The target is an HTH luxR-type domain-containing protein from Bradyrhizobium.

Target sequence: MSPREKRLLRRLAQGKTDRKIAAEIGGRQDQIALQRHRLIERLQIRSQEQLEALAEEFAGWPERTGDGKPESGRRQP

Starting minibinder sequence: SEEFEFEFTEEDEREARGASPEVRRHVAAIRRARSREATLRAIIRLSNVGTPDAKRLARRLLREYREQRRRAA

In silico complex, binder last:
């Protein structure tokens, strides 16, 4: 999985819109939408739980900063 | 090496034993997986069978995988 795909996967797990993802990792909103569709198809993602599990495995989500406690993202409700 | 052994509970074993042949084939694929990636992808394939039994078992296995992975890390 490429570095860009990992950045995309992580932000999908965070629940971000394509517009916000484009602002954070670069590209146009429609490019992000295409890349998202391709990634979802390739990984066969059909649920939020599957998306989160894949992001944990491949994209370093949530961040782990040395205390062993899992975080679901610092800015999420 | 990076081998990973997924642990089925007795409840998982019982549910798999009563499942359709297709679900049981996917459970066997999960048992044969030797890495975290292979295990996770096999659980997702089980979920994508799409029957209520496959979805229910896969959801439980996915939660157990995430817990076991976290404890092993």
């Amino acid at each position: 999985m490429s570095p860009r795909e990992k950045r995309l996967l992580r932000r999908l797990a965070q629940g971000k819109t394509d517009r916000k993802i484009a602002a954070e990792i670069g590209g146009r909103q429609d490019q992000i939408a295409l890349q998202r569709h391709r990634l979802i198809e390739r990984l066969q993602i059909r649920s939020q739980e599957q998306l989160e599990a894949l992001a944990e495995e491949f994209a370093g989500w949530p961040e782990r900063t040395g205390d062993g406690k899992p975080e679901s993202g610092r800015r999420q409700p | 090496s990076e081998e990973f052994e997924f642990e089925f509970t007795e409840e998982d074993e019982r549910e798999a034993r009563g499942a359709s042949p297709e679900v049981r084939r996917h459970v066997a694929a999960i048992r044969r997986a030797r890495s975290r990636e292979a295990t996770l992808r096999a659980i997702i394939r089980l979920s994508n069978v799409g029957t209520p039994d496959a979805k229910r078992l896969a959801r439980r296995l996915l939660r157990e995988y995430r817990e076991q992975r976290r404890r092993a890390a």

All structures and changes in binding described here are computed, and none has been confirmed by measurement.

## Design 1: E37->Q/E64->L

Binder E37, on helix 3, rests against target F58, while binder E64, on helix 4, makes no lasting contact. In the E37->Q/E64->L variant, the predicted hold on the target is much stronger, and this becomes the working design.

Binder Q37 lies against target E57 as well as F58, and binder R59 stops packing against target E49. Removing a negative charge beside an acidic residue probably helps, although binder L64, still out of contact, could contribute indirectly.

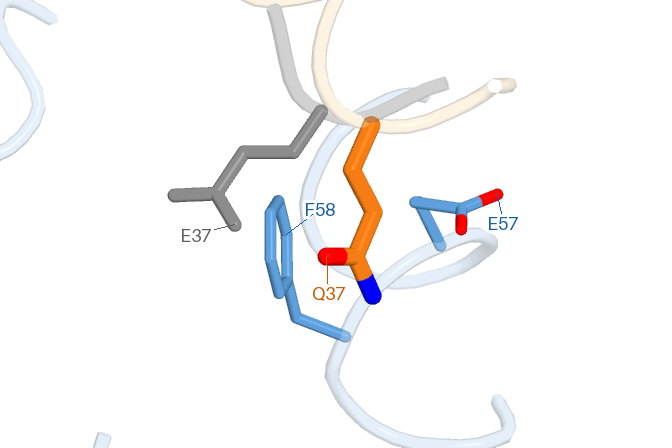
E37->Q beside target E57 and F58, with the old side chain gray, the new one orange and target residues blue. Only one of the repeated predictions is pictured each time, with dashes for its possible hydrogen bonds; the discussion ignores those that don't recur across predictions.

## Design 2: R36->Q/R59->N

Binder R36 leans on target E57 and forms a salt bridge with it, and binder R59 pairs with target E49. Modeling suggests that R36->Q/R59->N greatly loosens binding relative to the working design.

No reliable bound arrangement emerges. Neutral amides presumably cannot replace the arginines' attraction to these glutamates.

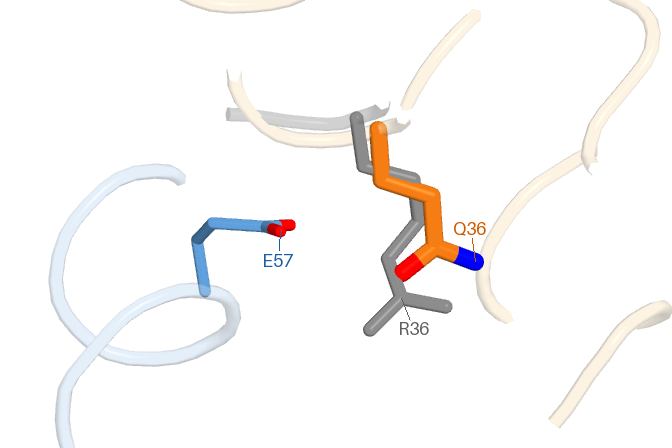
R36->Q beside target E57.

## Design 3: Q37->Y/A42->I

Binder Q37 touches target E57 and F58, while binder A42 has no steady partner. Q37->Y/A42->I is predicted to be unfavorable for binding.

The tyrosine keeps only target F58, and the isoleucine stays out of contact. Binder L40 also loses target E57, and binder N48 its hydrogen bond to target Q44, so the added bulk may shift how helix 3 sits.

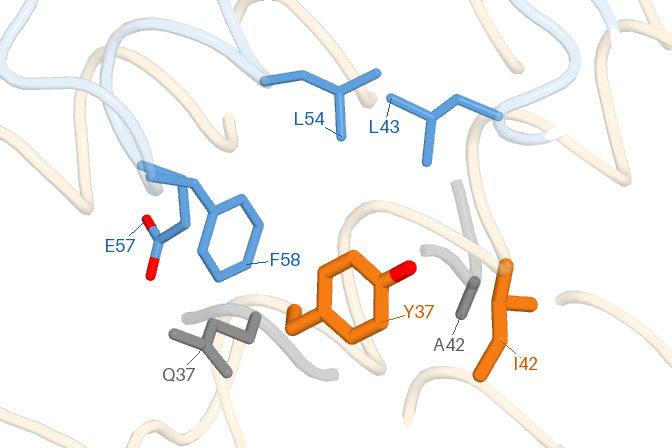
Q37->Y/A42->I with target L43, L54, E57 and F58.

## Design 4: Q37->M/I44->V/R66->H

Binder Q37 meets target E57 and F58, and binder I44 meets target L54. Binder R66 lies over target A53 and bridges to E52 and E56. With these mutations, the computed hold is much weaker.

The binder cannot be placed with confidence. Histidine, short and mostly neutral, probably gives up the salt bridges, though the other mutations may share the blame.

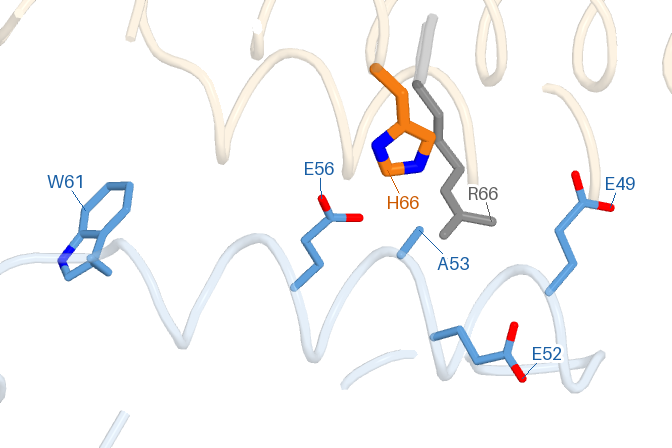
R66->H with target E49, E52, A53, E56 and W61.

## Design 5: L62->Q/R69->H

On helix 4, binder L62 sits against target E49 and Q50. Binder R69 lies along target E56, hydrogen bonds to its backbone and pairs with E57. The model suggests that L62->Q/R69->H loosens binding sharply.

The complex is poorly defined, plausibly because the helix loses both nonpolar packing and a charged anchor.

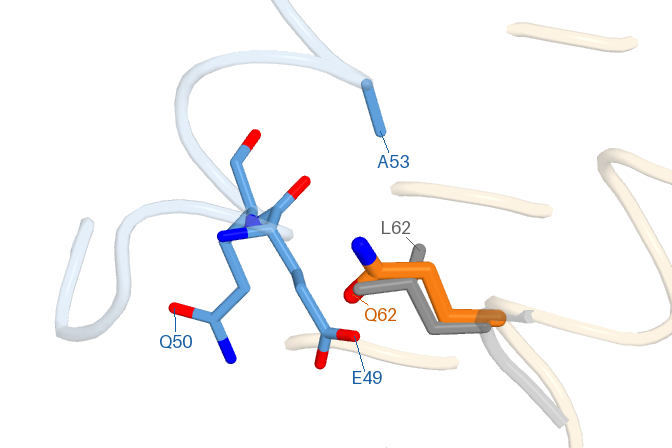
L62->Q, laid onto the earlier design's pose, with target E49, Q50 and A53.

## Design 6: N48->M/R63->E

Binder N48 hydrogen bonds to target Q44 and R46, while binder R63 only grazes target E49. N48->M/R63->E is predicted to be highly unfavorable.

No convincing pose is found. Methionine cannot reproduce the amide's hydrogen bonds, and the new glutamate may repel target E49; either could account for the loss.

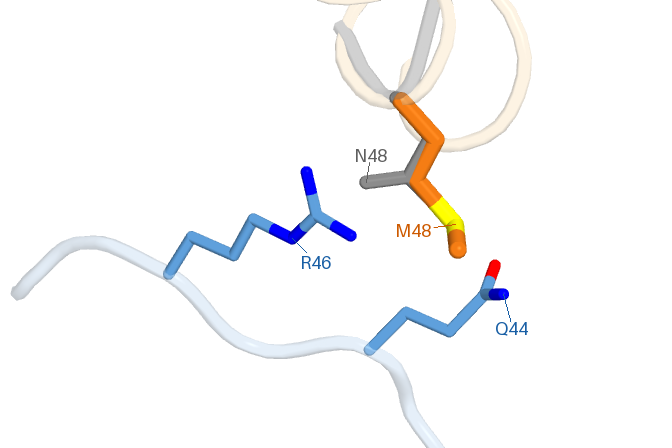
N48->M, laid onto the earlier design's pose, with target Q44 and R46.

## Design 7: R36->S/R69->Y

Binder R36 and R69 both form salt bridges with target E57, and the latter also holds target E56. In the R36->S/R69->Y variant, the predicted grip is far weaker.

The binder's position becomes uncertain. Target E57 probably needs a positive partner, and neither replacement supplies one.

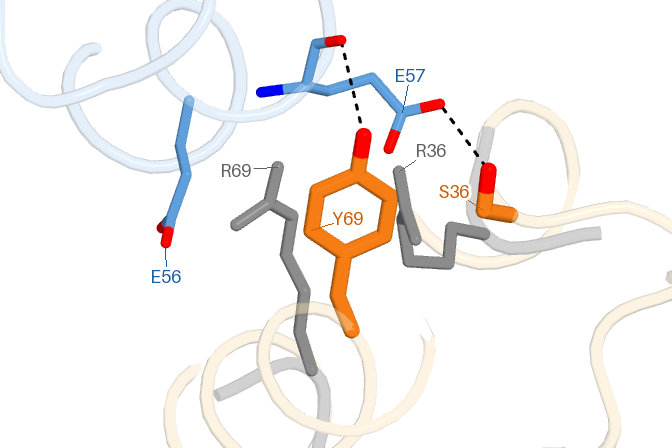
R36->S/R69->Y with target E56 and E57.

## Design 8: Y65->F/R66->E

Binder Y65 hydrogen bonds to target E57, and binder R66 pairs with target E52 and E56. Modeling indicates that Y65->F/R66->E greatly loosens binding.

There is no dependable complex to inspect. Reversing a charge opposite these glutamates seems the likelier cause, but loss of the tyrosine hydroxyl is not tested separately.

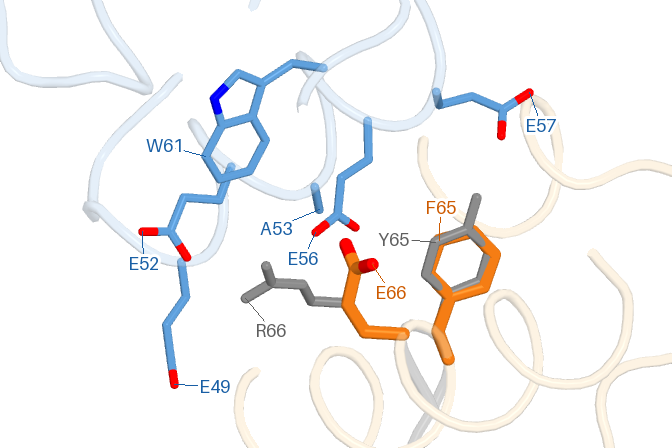
Y65->F/R66->E, laid onto the earlier design's pose, with target residues including E52, E56 and E57.

## Design 9: R36->K/I44->V/R63->P

Binder R36 pairs with target E57, binder I44 touches target L54, and binder R63 brushes target E49. The combination is computed to be strongly unfavorable.

The binder finds no clear seat. Proline may disrupt helix 4, so we cannot tell whether the milder lysine and valine mutations would be tolerated alone.

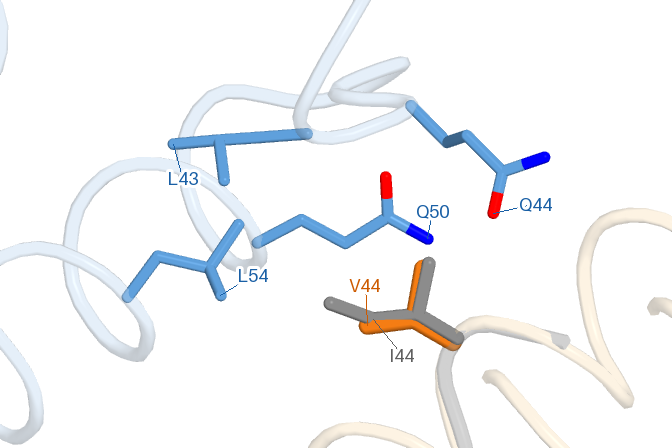
I44->V with target L43, Q44, Q50 and L54.

## Design 10: S1->D/S47->Y/D53->E

Binder S47, on helix 3, hydrogen bonds to target Q50, while binder S1 and D53 have no persistent contacts. In this variant the predicted hold is stronger, and all three mutations enter the working design.

Binder Y47 lies against target R46 and Q50, and its broad ring plausibly offers more than the serine's hydrogen bond did. Binder E53 remains out of contact, and binder D1 comes near the like-charged target E57. Tyrosine is thus the likeliest contributor, though its effect is not isolated.

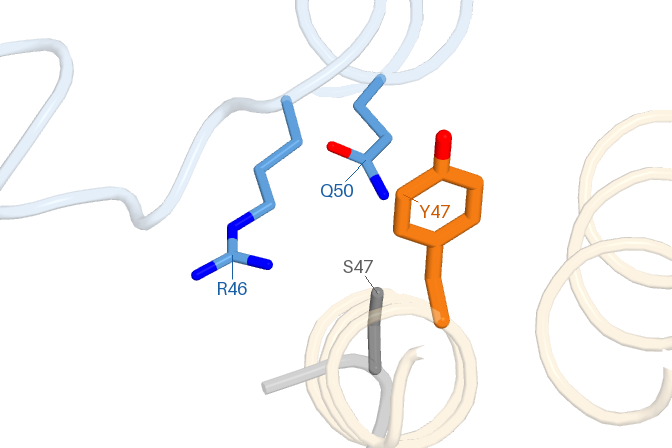
S47->Y with target R46 and Q50.

## Design 11: R41->F/T51->S

Binder R41, on helix 3, just reaches target F58, while binder T51 sits in a loop without steady contact. The modeled complex suggests that R41->F/T51->S tightens binding, and both mutations are carried forward.

Binder F41 nestles against target L43, L54 and F58, a hydrophobic patch that should suit an aromatic ring better than a charged group. Binder S51 gains no contact, although an effect on the loop cannot be excluded.

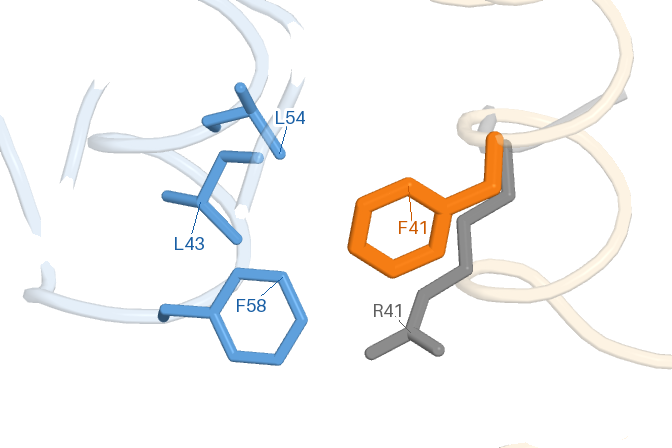
R41->F with target L43, L54 and F58.

## Design 12: L40->K/I44->M

Binder L40 covers target A53, L54 and E57; a turn along, binder I44 meets target Q44, Q50 and L54. L40->K/I44->M is predicted to be very unfavorable.

No trustworthy pose results. Burying lysine against alanine and leucine is probably costly, and flexible methionine may fit less snugly than isoleucine.

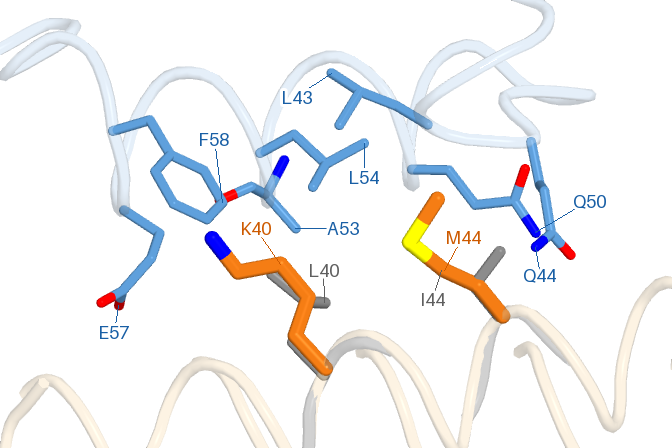
L40->K/I44->M, laid onto the earlier design's pose, with target residues including Q44, Q50, A53, L54 and E57.

## Design 13: I44->Q/Y47->L

Binder I44 contacts target Q44, Q50 and L54, and binder Y47 contacts target R46 and Q50. In the I44->Q/Y47->L variant, the modeled hold is much weaker.

The new glutamine keeps target Q50 and L54 but loses target Q44, and the leucine keeps only target Q50. Hydrogen bonds gained from binder N48 to target Q50 and from binder Y65 to target E57 do not compensate. Reduced packing and a polar group against target L54 are the likely costs.

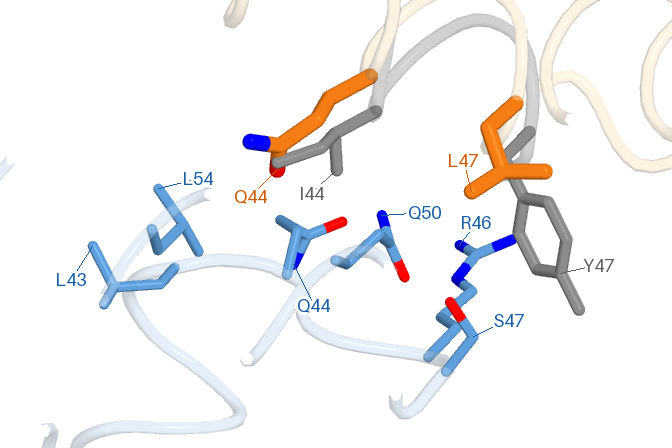
I44->Q/Y47->L with target residues including Q44, R46, Q50 and L54.

## Design 14: F41->L/I44->A

Binder F41 covers target L43, L54 and F58, next to binder I44 on target Q44, Q50 and L54. Modeling suggests that F41->L/I44->A loosens binding severely.

The docking is unresolved. Both replacements are nonpolar but smaller, so they probably leave the space around target L54 underfilled.

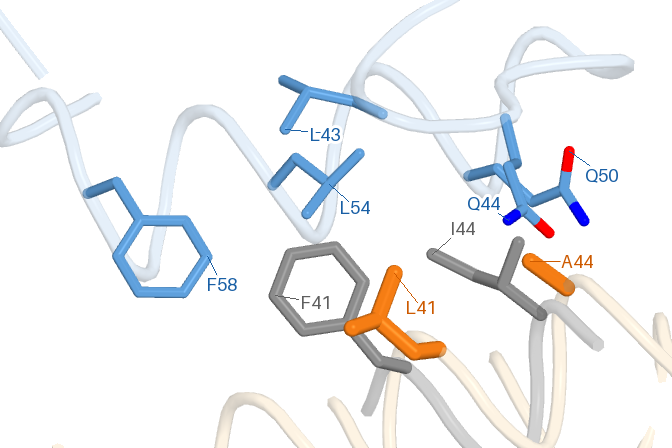
F41->L/I44->A with target L43, Q44, Q50, L54 and F58.

## Design 15: I44->Q/R66->N/R69->Y

Binder I44 rests on target Q44, Q50 and L54, while binder R66 and R69 together engage target E52, E56 and E57. These mutations are expected to be deeply unfavorable for binding.

No well-defined complex appears, probably because hydrophobic packing on helix 3 and charge pairing on helix 4 suffer together.

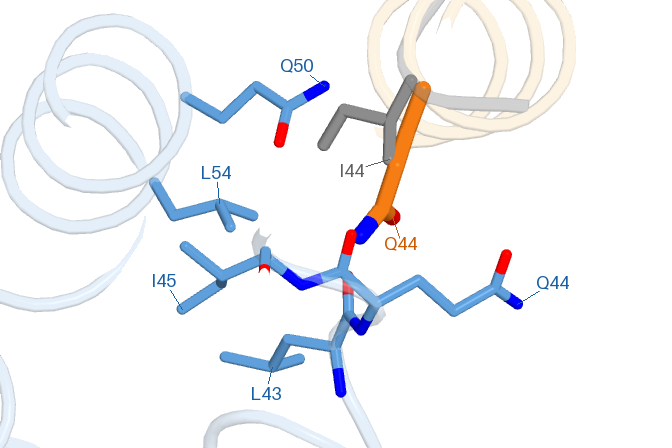
I44->Q, laid onto the earlier design's pose, with target L43, Q44, I45, Q50 and L54.

## Design 16: F41->M/R66->Y

Binder F41 sits on target L43, L54 and F58, and binder R66 crosses target A53 to pair with E52 and E56. In the F41->M/R66->Y variant, the predicted hold is far weaker.

The pose is too uncertain to read. Tyrosine cannot form the salt bridges, and methionine may cover the hydrophobic patch less well than a ring.

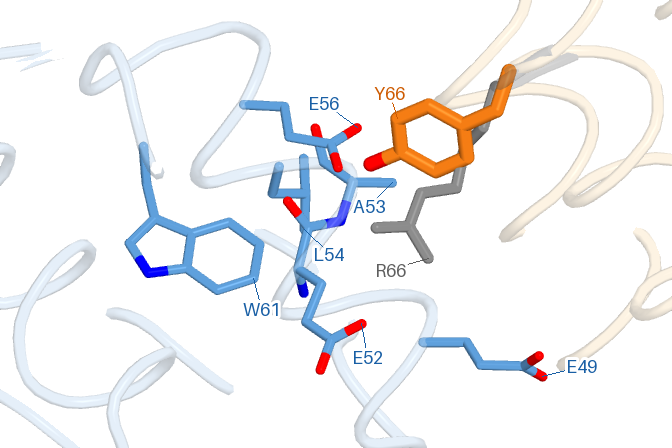
R66->Y with target residues including E52, A53 and E56.

## What this target wants from a binder

The best is design 11, which carries S1->D/E37->Q/R41->F/S47->Y/T51->S/D53->E/E64->L. Its interface is modeled with confidence, and it is predicted to bind far better than the start.

Final sequence: DEEFEFEFTEEDEREARGASPEVRRHVAAIRRARSRQATLFAIIRLYNVGSPEAKRLARRLLRLYREQRRRAA

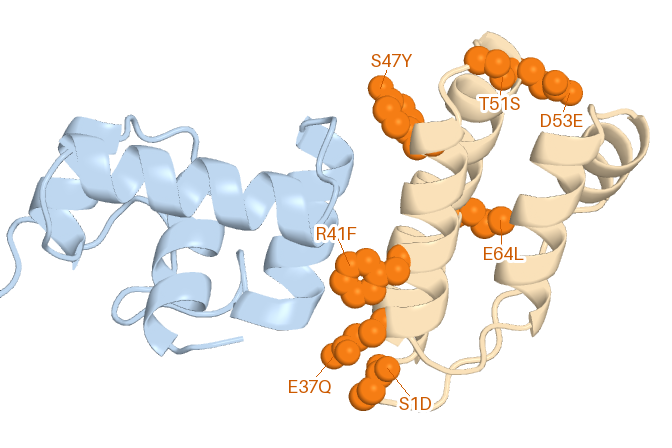
The final complex, with the target pale blue, the binder pale orange and side chains that differ from the start as orange spheres.

The predictions favor a well-filled hydrophobic center on helix 3, with binder L40, F41 and I44 gathered around target L54. Beside it, they favor a neutral amide at binder position 37 against target E57 and F58, an aromatic ring at binder position 47 against target R46 and Q50, and binder N48 hydrogen bonding to target Q44.

Along the target's acidic surface they favor long, positive side chains: binder R36, R66 and R69 facing target E52, E56 and E57. Target E49 pairs with binder R63 in the final model and with binder R59 earlier, while binder L62 packs alongside.

The predictions disfavor removing or reversing those positive charges, shrinking the central side chains, making them polar, or putting proline in helix 4. Because every design changes several residues, each preference for a single position remains an inference.